# Side-chain swaps in an antibody against ribosomal protein uL23

The target is large ribosomal subunit protein uL23 from Azotobacter vinelandii.

Target sequence: MNQERVFKVLLGPHISEKATVLAESKKQFVFKVATDATKLEIKKAVEALFDVKVANVTTLNVQGKTKRTVRGLGKRNDWKKAYVALQPGQDLDFASSAE

Starting antibody Fv, numbered sequentially along each chain: VH: QITLKESGPTLVKPTQTLTLTCTFSGFSLSTSRVWDSWIRQPPGKALEWLALIVRNGDYLNNPSLKSRLTVTKDTSKNQVVLTMTNMDPVDTATYYCARHYSGSYFDYWGQGTLVTVSS VL: DIQMTQSPSSLSTSVGDRVTITCRASQGIENNLAWYQQKPGKAPKLLIYEADKLQSGVASRFSGSGSGTDFTFTISSLQPEDVATYFCQQDFSWVPTFGQGTKLEIK

Modelled complex:
């Protein structure tokens, strides 16, 4: 996957972290992704940009909001959320450990 | 101690190319998963993000400026370099380099360097 | 690009007062918002990330709240050293954008 596609698959660095309610605590990271992005493309993009190993990708479509504009009603584009789980011992938040 | 420091010319003439260097201390660009961004602030105005570069050398430029910007890194010198072509007086600003991880908030900033573009 | 609008643009108040600054995003950004302090001639300093999380080493009088499009930054009791410009920044998209800033002064 080429460099330009990577930045088009992921629409931002990451959105938020969610903890799952499991006996085994698991971190999931949420990304905004292109609606045409496949789970494999999302996995490869996250691994390339963040230098991590991805265990699982789940996606959810998000319907764009209708927004009133000066020229009438407009609708923002639909987009997709990706829930990305990392392999054990991996994390996206390295800033605190650099200290 | 983590520090970032911008270096380069403080006065540039219109149409010239600006080259700025960010030198990192206290961590390594070759082994770190950190990203680096360039951000500028015109006098009395809001900050404007210019570009980022990630560990593997992949980069993204602000679309409004991308034809003018090149960002590279030299891991052997622990440096990131911004090149900006065709400078204009409206590009007069303080230029910062800043570090971030996943989540694009900037936890460490250089002191900034004021670049004045005038004839 | 996601536009960030701050209010007020400037604020003058007394030591010990509660300070409130707001930031509005042009679209939903969930909790992907940071707050910075910038003193004259200095680089910005990160205070708050993920809307409401205090950065390490930052005084507890600083706080943030909000989600979606409307965010609030608060100084619970203004100190003399808090004179600065404060601004928000979204990190929801690849192109981060910044509020225009709120200049805080002491009467």
């Amino acid at each position: 996957m080429n460099q330009e596609r990577v930045f088009k698959v992921l629409l931002g660095p990451h959105i938020s972290e969610k903890a799952t309610v499991l006996a085994e605590s698991k971190k999931q990271f949420v990304f905004k992704v292109a609606t045409d992005a496949t789970k494999l493309e999302i996995k490869k993009a996250v691994e390339a940009l963040f230098d991590v190993k991805v265990a699982n990708v789940t996606t959810l479509n998000v319907q764009g909001k209708t927004k009133r504009t000066v020229r009438g009603l407009g609708k923002r584009n639909d987009w997709k959320k990706a829930y990305v789980a990392l392999q054990p011992g991996q994390d996206l938040d390295f800033a605190s450990s650099a200290e | 101690q983590i520090t970032l420091k911008e270096s380069g010319p403080t006065l540039v003439k219109p149409t010239q190319t600006l080259t700025l260097t960010c030198t990192f201390s206290g961590f390594s660009l070759s082994t770190s998963r950190v990203w680096d961004s360039w951000i500028r602030q015109p006098p009395g105005k809001a900050l404007e993000w210019l570009a980022l570069i990630v560990r593997n050398g992949d980069y993204l430029n602000n679309p409004s400026l991308k034809s003018r910007l090149t960002v590279t890194k030299d891991t052997s010198k622990n440096q990131v370099v911004l090149t900006m072509t065709n400078m204009d007086p409206v590009d007069t600003a303080t230029y910062y380099c800043a570090r971030h991880y996943s989540g694009s908030y900037f936890d460490y900033w250089g002191q900034g360097t004021l670049v004045t573009v005038s004839s | 690009d996601i536009q960030m609008t701050q209010s007020p643009s400037s604020l003058s108040t007394s030591v010990g007062d509660r300070v409130t600054i707001t930031c509005r995003a042009s679209q939903g950004i969930e909790n992907n918002l940071a707050w910075y302090q910038q003193k004259p001639g200095k680089a910005p300093k990160l205070l708050i990330y993920e809307a409401d999380k205090l950065q390490s080493g930052v005084a507890s009088r600083f706080s943030g709240s909000g989600s979606g499009t409307d965010f609030t930054f608060t100084i619970s009791s203004l100190q003399p050293e808090d004179v600065a410009t404060y601004f928000c920044q979204q990190d929801f998209s690849w192109v981060p954008t910044f509020g225009q800033g709120t200049k805080l002064e002491i009467k």

All structures and outcomes here come from computed predictions, and none has been measured.

## Mutant 1

The light F92Y variant's predicted affinity for the target increases. In CDR-L3, the phenylalanine lies against target Ile15, Lys32 and Trp79, whereas tyrosine trades that packing for a hydrogen bond to Lys32. A polar partner may suit this lysine, though some heavy-chain packing is also lost. This mutant becomes the incumbent, the design on which further swaps are made.

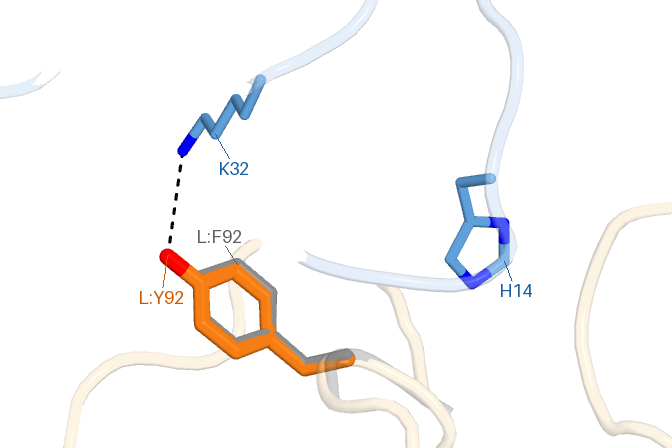
Light F92Y near target His14 and Lys32, with the old binder laid onto the new pose, the old side chain gray, the new one orange and the target blue. Only one of the repeated predictions is pictured each time, with dashes for its possible hydrogen bonds; only those that persist from model to model count as bonds in the text.

## Mutant 2

Heavy Y59N leaves the antibody an equally good binder in the model. This CDR-H2 position loses its packing against target Gln3 but keeps a hydrogen bond to it. That bond uses the antibody's backbone, which may make the ring dispensable. The incumbent stays.

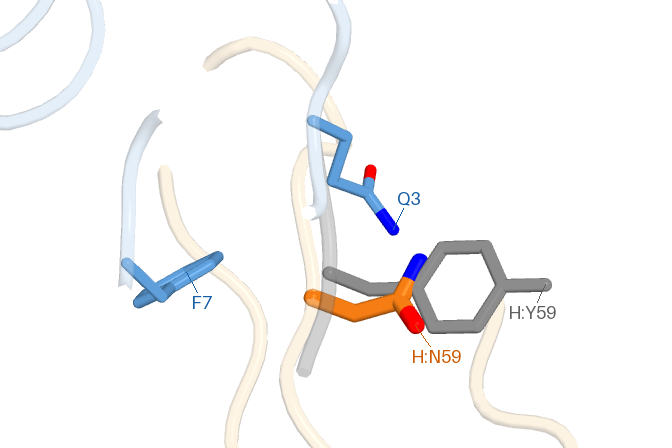
Heavy Y59N beside target Gln3 and Phe7.

## Mutant 3

Our model suggests that heavy V34G with light D91A hinders recognition of the target. Neither original residue makes much contact, yet the antibody shifts and heavy Trp35 loses its packing on target Pro13. One or both may support the loops indirectly, and neither swap is kept.

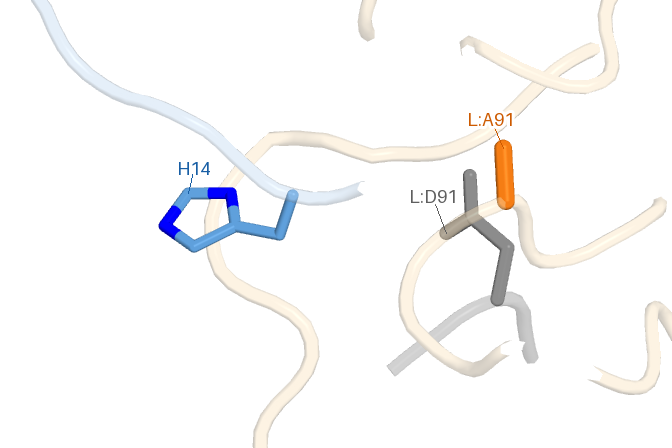
Light D91A beside target His14.

## Mutant 4

Consider heavy N56T/D58V/Y101S with light S93T, which is predicted to improve binding. Heavy Asn56 only grazes target Ala48, but threonine bonds to its backbone and packs against Ala48 and Asp51. Heavy Val58 rests on target Phe7 and Ala48, where aspartate met Gln3.

Heavy Ser101 gives up the tyrosine's contacts with target Phe50, and light Thr93 remains peripheral. A better match between CDR-H2 and the nonpolar helical surface is a plausible cause, although no swap is tested alone. All four enter the incumbent.

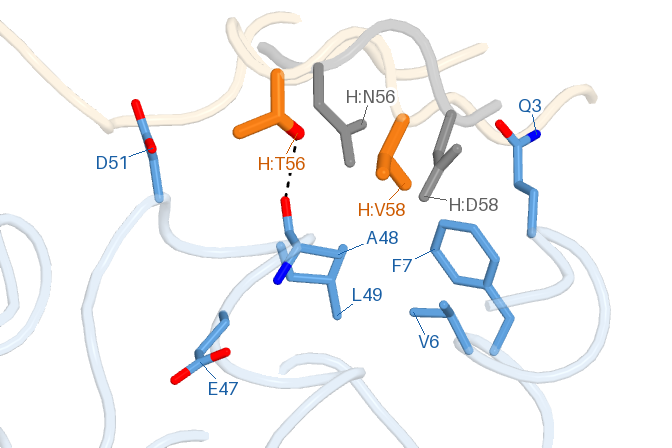
Heavy N56T/D58V among target Gln3, Phe7, Ala48 and Asp51.

## Mutant 5

For heavy V54T, the predicted outcome is essentially unchanged affinity. Threonine has the branched shape of valine and sits against target Leu49 just as valine does, which probably explains the tolerance. The incumbent keeps valine.

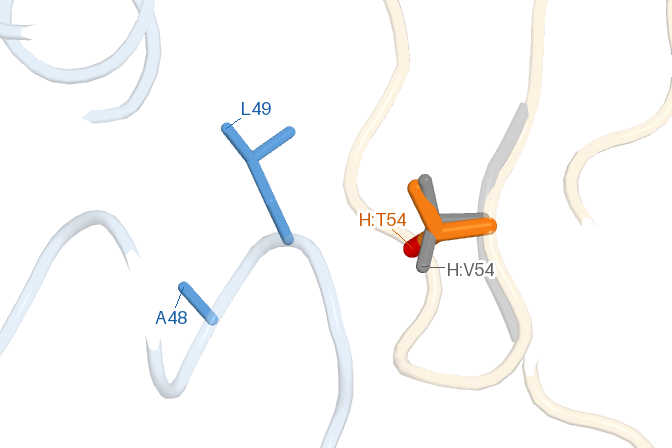
Heavy V54T beside target Ala48 and Leu49.

## Mutant 6

Given heavy T56K/S102V, the variant is expected to bind less well than the incumbent. Heavy Lys56 loses the threonine's hold on target Ala48 and Asp51, and the antibody shifts. Heavy Val102 adds packing on target Phe50 and a backbone bond to Ser97, apparently too little to compensate. The pair is dropped.

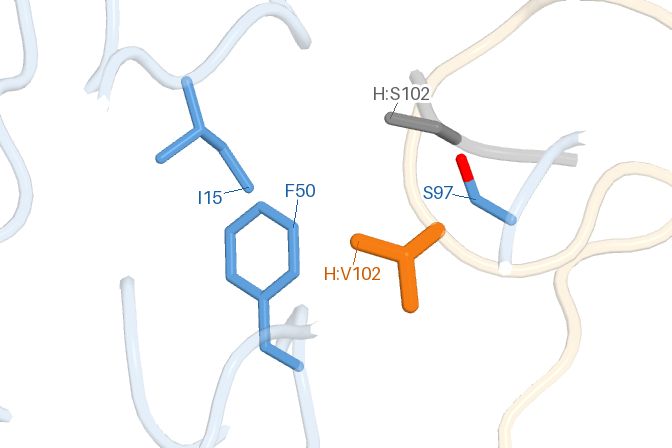
Heavy S102V near target Ile15, Phe50 and Ser97, with the old binder laid onto the new pose.

## Mutant 7

With heavy T56R and light E30L, predicted affinity decreases sharply. Arginine finds no lasting contact to replace those of heavy Thr56. In CDR-L1, leucine packs against target Trp79 but cannot retain the glutamate's salt bridge to Lys32. Losing two polar anchors together may explain why the antibody docks differently. The incumbent stands.

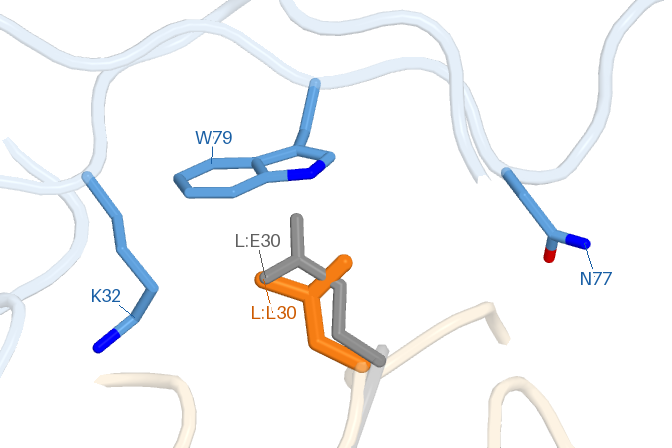
Light E30L near target Lys32, Asn77 and Trp79, with the old binder laid onto the new pose.

## Mutant 8

Light W94I leaves the antibody a far weaker binder by prediction. This CDR-L3 tryptophan spans target Phe7, Leu10 through Pro13, and Leu49, and hydrogen-bonds to the target backbone. Isoleucine has neither the broad ring nor its NH donor, a likely reason the model cannot place the mutant reliably. Tryptophan stays.

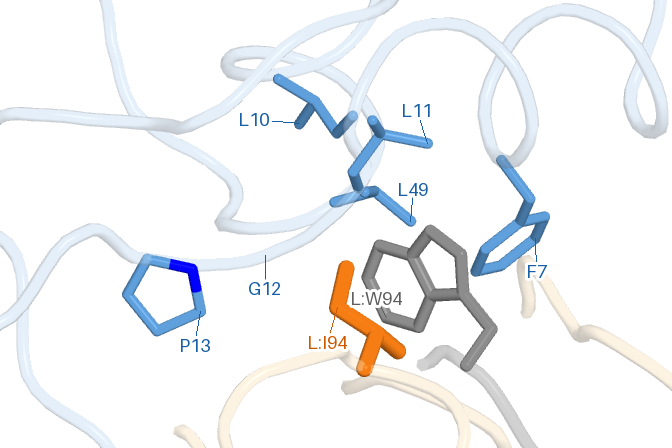
Light W94I with target Phe7, Leu10 through Pro13, and Leu49.

## Mutant 9

The model suggests that heavy R33H/G103M impairs recognition. In CDR-H1, histidine keeps the arginine's bond to the target Phe50 backbone but exchanges Asp51, Val52 and Asp91 for Asp93. Heavy Met103 covers target Pro13 through Ile15 and Phe50, where glycine offered little. Meanwhile heavy Trp35 and light Trp94 lose contacts, so the added bulk may displace useful interactions. Neither swap is retained.

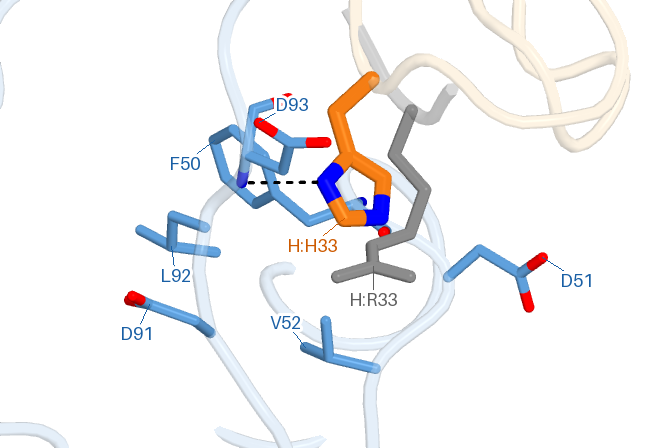
Heavy R33H among target Phe50, Asp51, Asp91 and Asp93.

## Mutant 10

Consider heavy R33N/V34L/V58I/G103M, which worsens modelled binding. Heavy Asn33 bonds to the target backbone but loses the arginine's packing on Asp51 and Val52. Heavy Leu34 meets target Asp93 and Phe94, heavy Ile58 adds target Gln3, and the methionine again reaches target Ile15 and Phe50. These contacts do not readily explain the decline, though mutant 9 also replaces heavy Arg33 and Gly103. The incumbent remains.

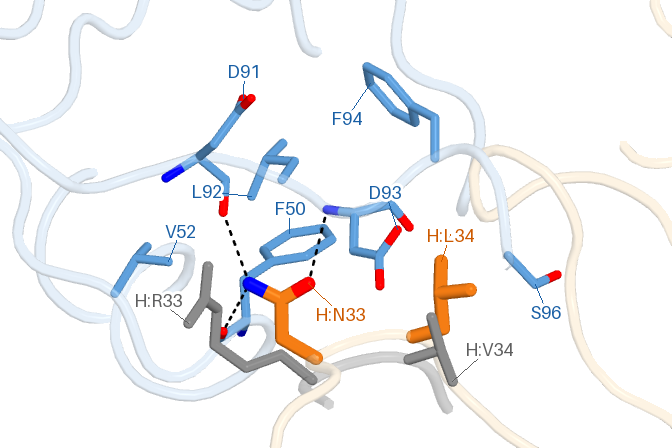
Heavy R33N/V34L near target Phe50, Asp91, Asp93 and Phe94.

## Mutant 11

For heavy R55S with light E30D, the prediction is little change in affinity. Serine forfeits the arginine's salt bridge to target Asp51, while light Asp30 preserves the one to target Lys32. The Asp51 bridge therefore seems expendable here. The incumbent is unchanged.

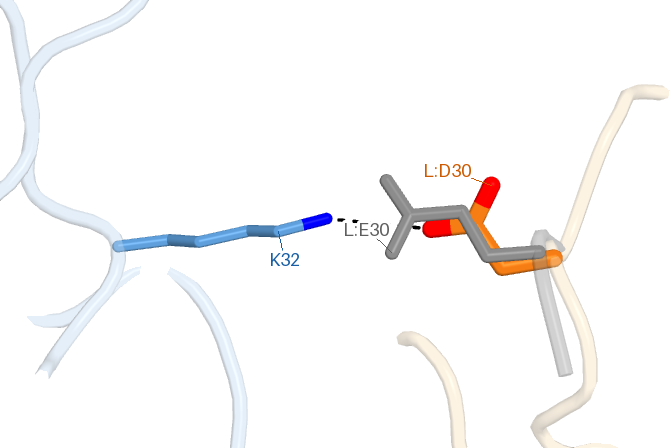
Light E30D beside target Lys32.

## Mutant 12

Given heavy W35R/V58L/H100E/S101Y, binding is expected to fall short of the incumbent's. Heavy Trp35 covers target Pro13, Leu49 and Phe50, a nonpolar patch that arginine hardly reaches. Heavy Leu58 spreads along the target helix around Phe7, heavy Tyr101 engages target Phe94 and Ala95, and heavy position 100 stays out of contact. The missing tryptophan plausibly outweighs the additions, and the set is discarded.

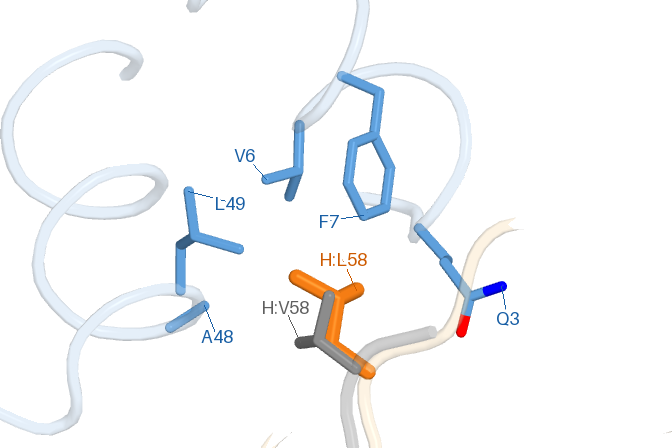
Heavy V58L among target Gln3, Val6, Phe7 and Leu49.

## Mutant 13

The heavy Y59K variant's computed affinity is maintained. Like asparagine earlier, lysine loses the ring's packing on target Gln3 while the backbone hydrogen bond survives, again suggesting that this side chain matters little. The incumbent keeps tyrosine.

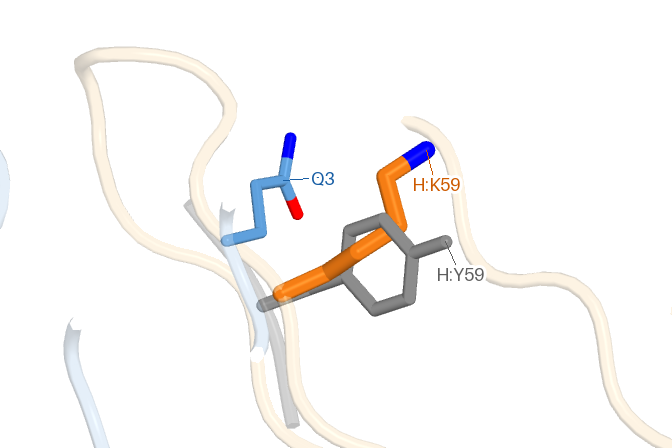
Heavy Y59K beside target Gln3.

## Mutant 14

Heavy V54W/T56K/Y59N/S104V leaves a binder predicted to be about as good. As the antibody shifts, heavy Trp54 extends from target Leu49 to Phe50 and bonds to the Ala48 backbone, as heavy Thr56 did before. Heavy Lys56 now pairs with target Asp51, heavy Asn59 loses target Gln3, and heavy Val104 stays on target Pro13. Compared with mutant 6, this suggests that the lysine's cost depends on its neighbours. The incumbent holds.

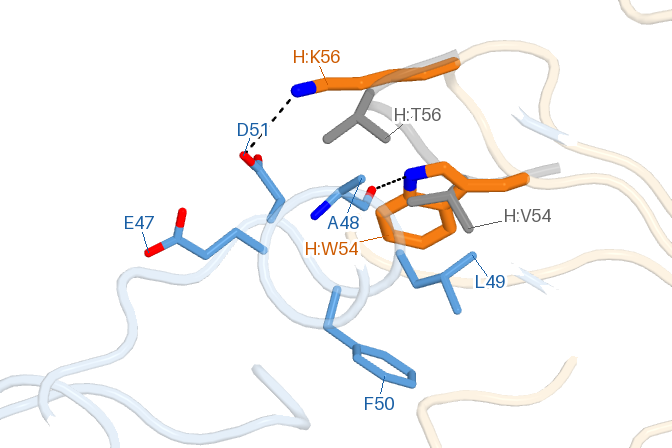
Heavy V54W/T56K beside target Ala48, Leu49, Phe50 and Asp51.

## Mutant 15

Our model suggests that heavy S32N/W35I with light N32M/D91Y hinders recognition. The antibody moves, and heavy Ile35 meets target Phe94 instead of the tryptophan's patch. Heavy Asn32 gains target Ala98 and light Met32 gains target Pro13 and Ile15, while light Tyr91 remains marginal. As in mutant 12, removing heavy Trp35 is a likely but unproven cause. None is kept.

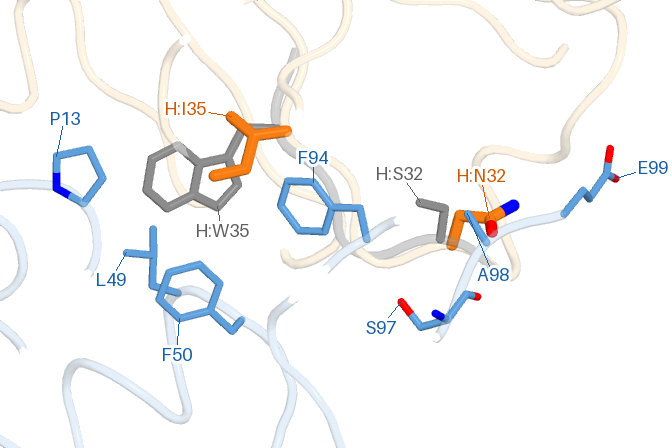
Heavy S32N/W35I with target Pro13, Leu49, Phe50, Phe94 and Ala98.

## Mutant 16

Consider heavy R55Y/H100Q, which slightly improves predicted binding. Heavy Tyr55 replaces the salt bridge to target Asp51 with packing on Phe50 and a bond to its backbone. Heavy Gln100, like the histidine, has no stable target partner.

The antibody shifts, bringing heavy Thr56 onto target Leu49 and Phe50, while heavy Trp35 loses its packing on target Pro13 and its bond to Leu49. This exchange may explain why the gain is small. Both swaps enter the incumbent.

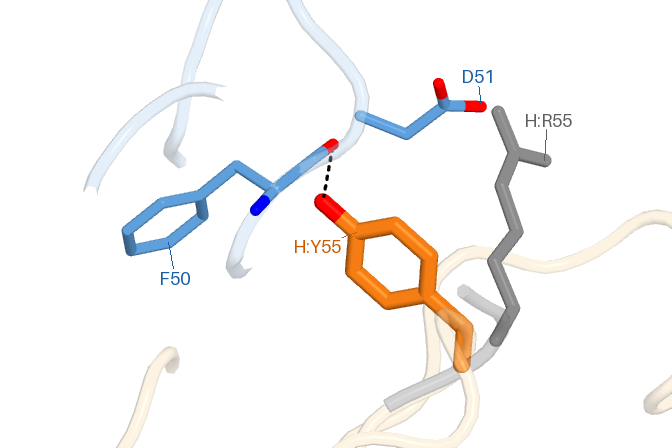
Heavy R55Y beside target Phe50 and Asp51.

## Mutant 17

For heavy Y55S/S104G with light D91A/Y92E, the predicted outcome is a loss of affinity. The smaller heavy residues release target Phe50 and loosen contact with Pro13, and heavy Thr56 loses its new interactions. Light Ala91 makes little contact, like the aspartate. Light Glu92 forms a salt bridge with target Lys32, apparently without repaying the lost packing. The incumbent stays.

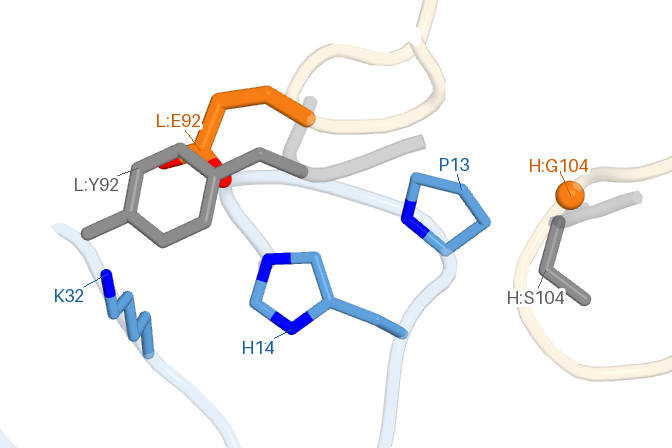
Light Y92E and heavy S104G near target Pro13, His14 and Lys32.

## Mutant 18

Given heavy R33V/R99V/S104Y with light W94F, binding is expected to fall far short of the incumbent's. No reliable complex emerges, so only the old contacts can guide us. Heavy Arg33 bonds to the backbone of target Phe50 and Asp91, heavy Arg99 lies on target Phe94, and heavy Ser104 on target Pro13. Removing light Trp94 from target Leu10 through Pro13 recalls mutant 8, but any of the four swaps could contribute. All are dropped.

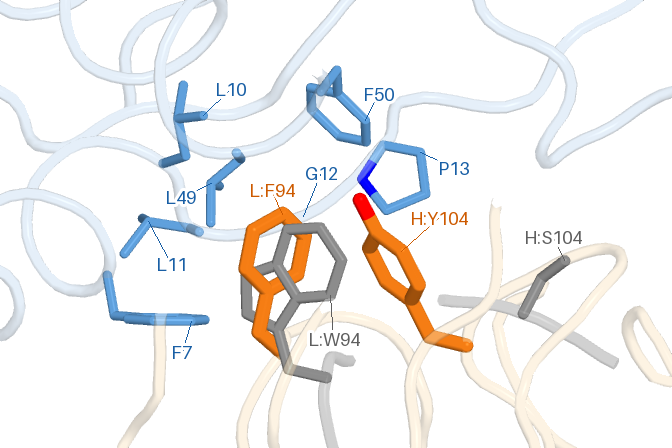
Light W94F and heavy S104Y with target Phe7, Leu10, Pro13, Leu49 and Phe50.

## Mutant 19

With heavy Y55R/V58Y/S101Y and light Y92F, predicted affinity is maintained. Heavy Tyr58 covers more of the target's N-terminal region, heavy Tyr101 gains target Asp93, Ala95 and Ser96, and light Phe92 trades a hydrogen bond for packing on target Ile15. Heavy Arg55 returns from target Phe50 to Asp51, and heavy Thr56 leaves target Leu49 and Phe50. Gains and losses appear to cancel, and the incumbent stands.

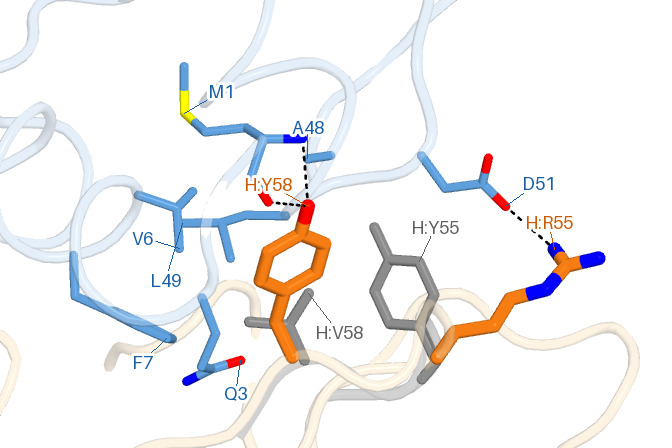
Heavy Y55R/V58Y among target Met1, Gln3, Phe7, Leu49 and Asp51.

## What the target wants from a binder

The best design overall is mutant 16, which carries heavy R55Y/N56T/D58V/H100Q/Y101S and light F92Y/S93T. It is predicted to bind far better than the start, with a confidently modelled interface.

Final sequence: VH: QITLKESGPTLVKPTQTLTLTCTFSGFSLSTSRVWDSWIRQPPGKALEWLALIVYTGVYLNNPSLKSRLTVTKDTSKNQVVLTMTNMDPVDTATYYCARQSSGSYFDYWGQGTLVTVSS VL: DIQMTQSPSSLSTSVGDRVTITCRASQGIENNLAWYQQKPGKAPKLLIYEADKLQSGVASRFSGSGSGTDFTFTISSLQPEDVATYFCQQDYTWVPTFGQGTKLEIK

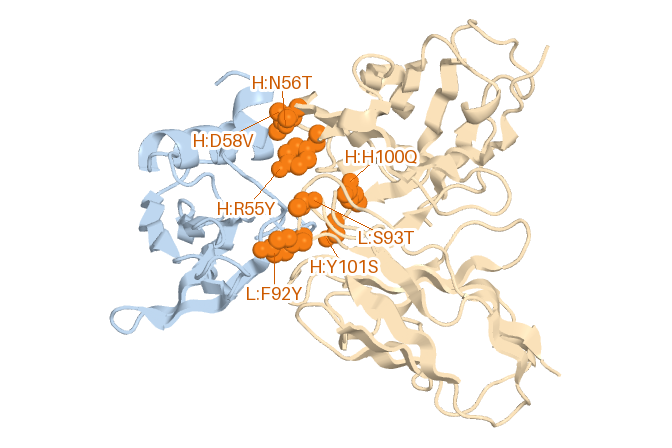
The final complex, with the target pale blue, the antibody pale orange and side chains that differ from the start as orange spheres.

The predictions favor two tryptophans on the target's nonpolar surface. Light Trp94 covers target Phe7, Leu10 through Pro13, and Leu49, and its importance is supported by a single swap. Heavy Trp35 covers target Leu49 and Phe50, although its evidence comes only from combined swaps.

Around them, the favored CDR-H2 has uncharged side chains that combine packing with bonds to the target backbone: heavy Tyr55 and Thr56 at target Leu49 and Phe50, flanked by nonpolar heavy Val58 on target Phe7. Target Lys32 appears well served by tyrosine at light 92 and an acid at light 30. Heavy 54 and 59 tolerate the alternatives tried.

The predictions argue against replacing either tryptophan, exchanging heavy Arg33 while enlarging heavy Gly103, or placing a long cation at heavy 56 without compensating neighbours. They favor keeping these central interactions over adding contacts at their expense.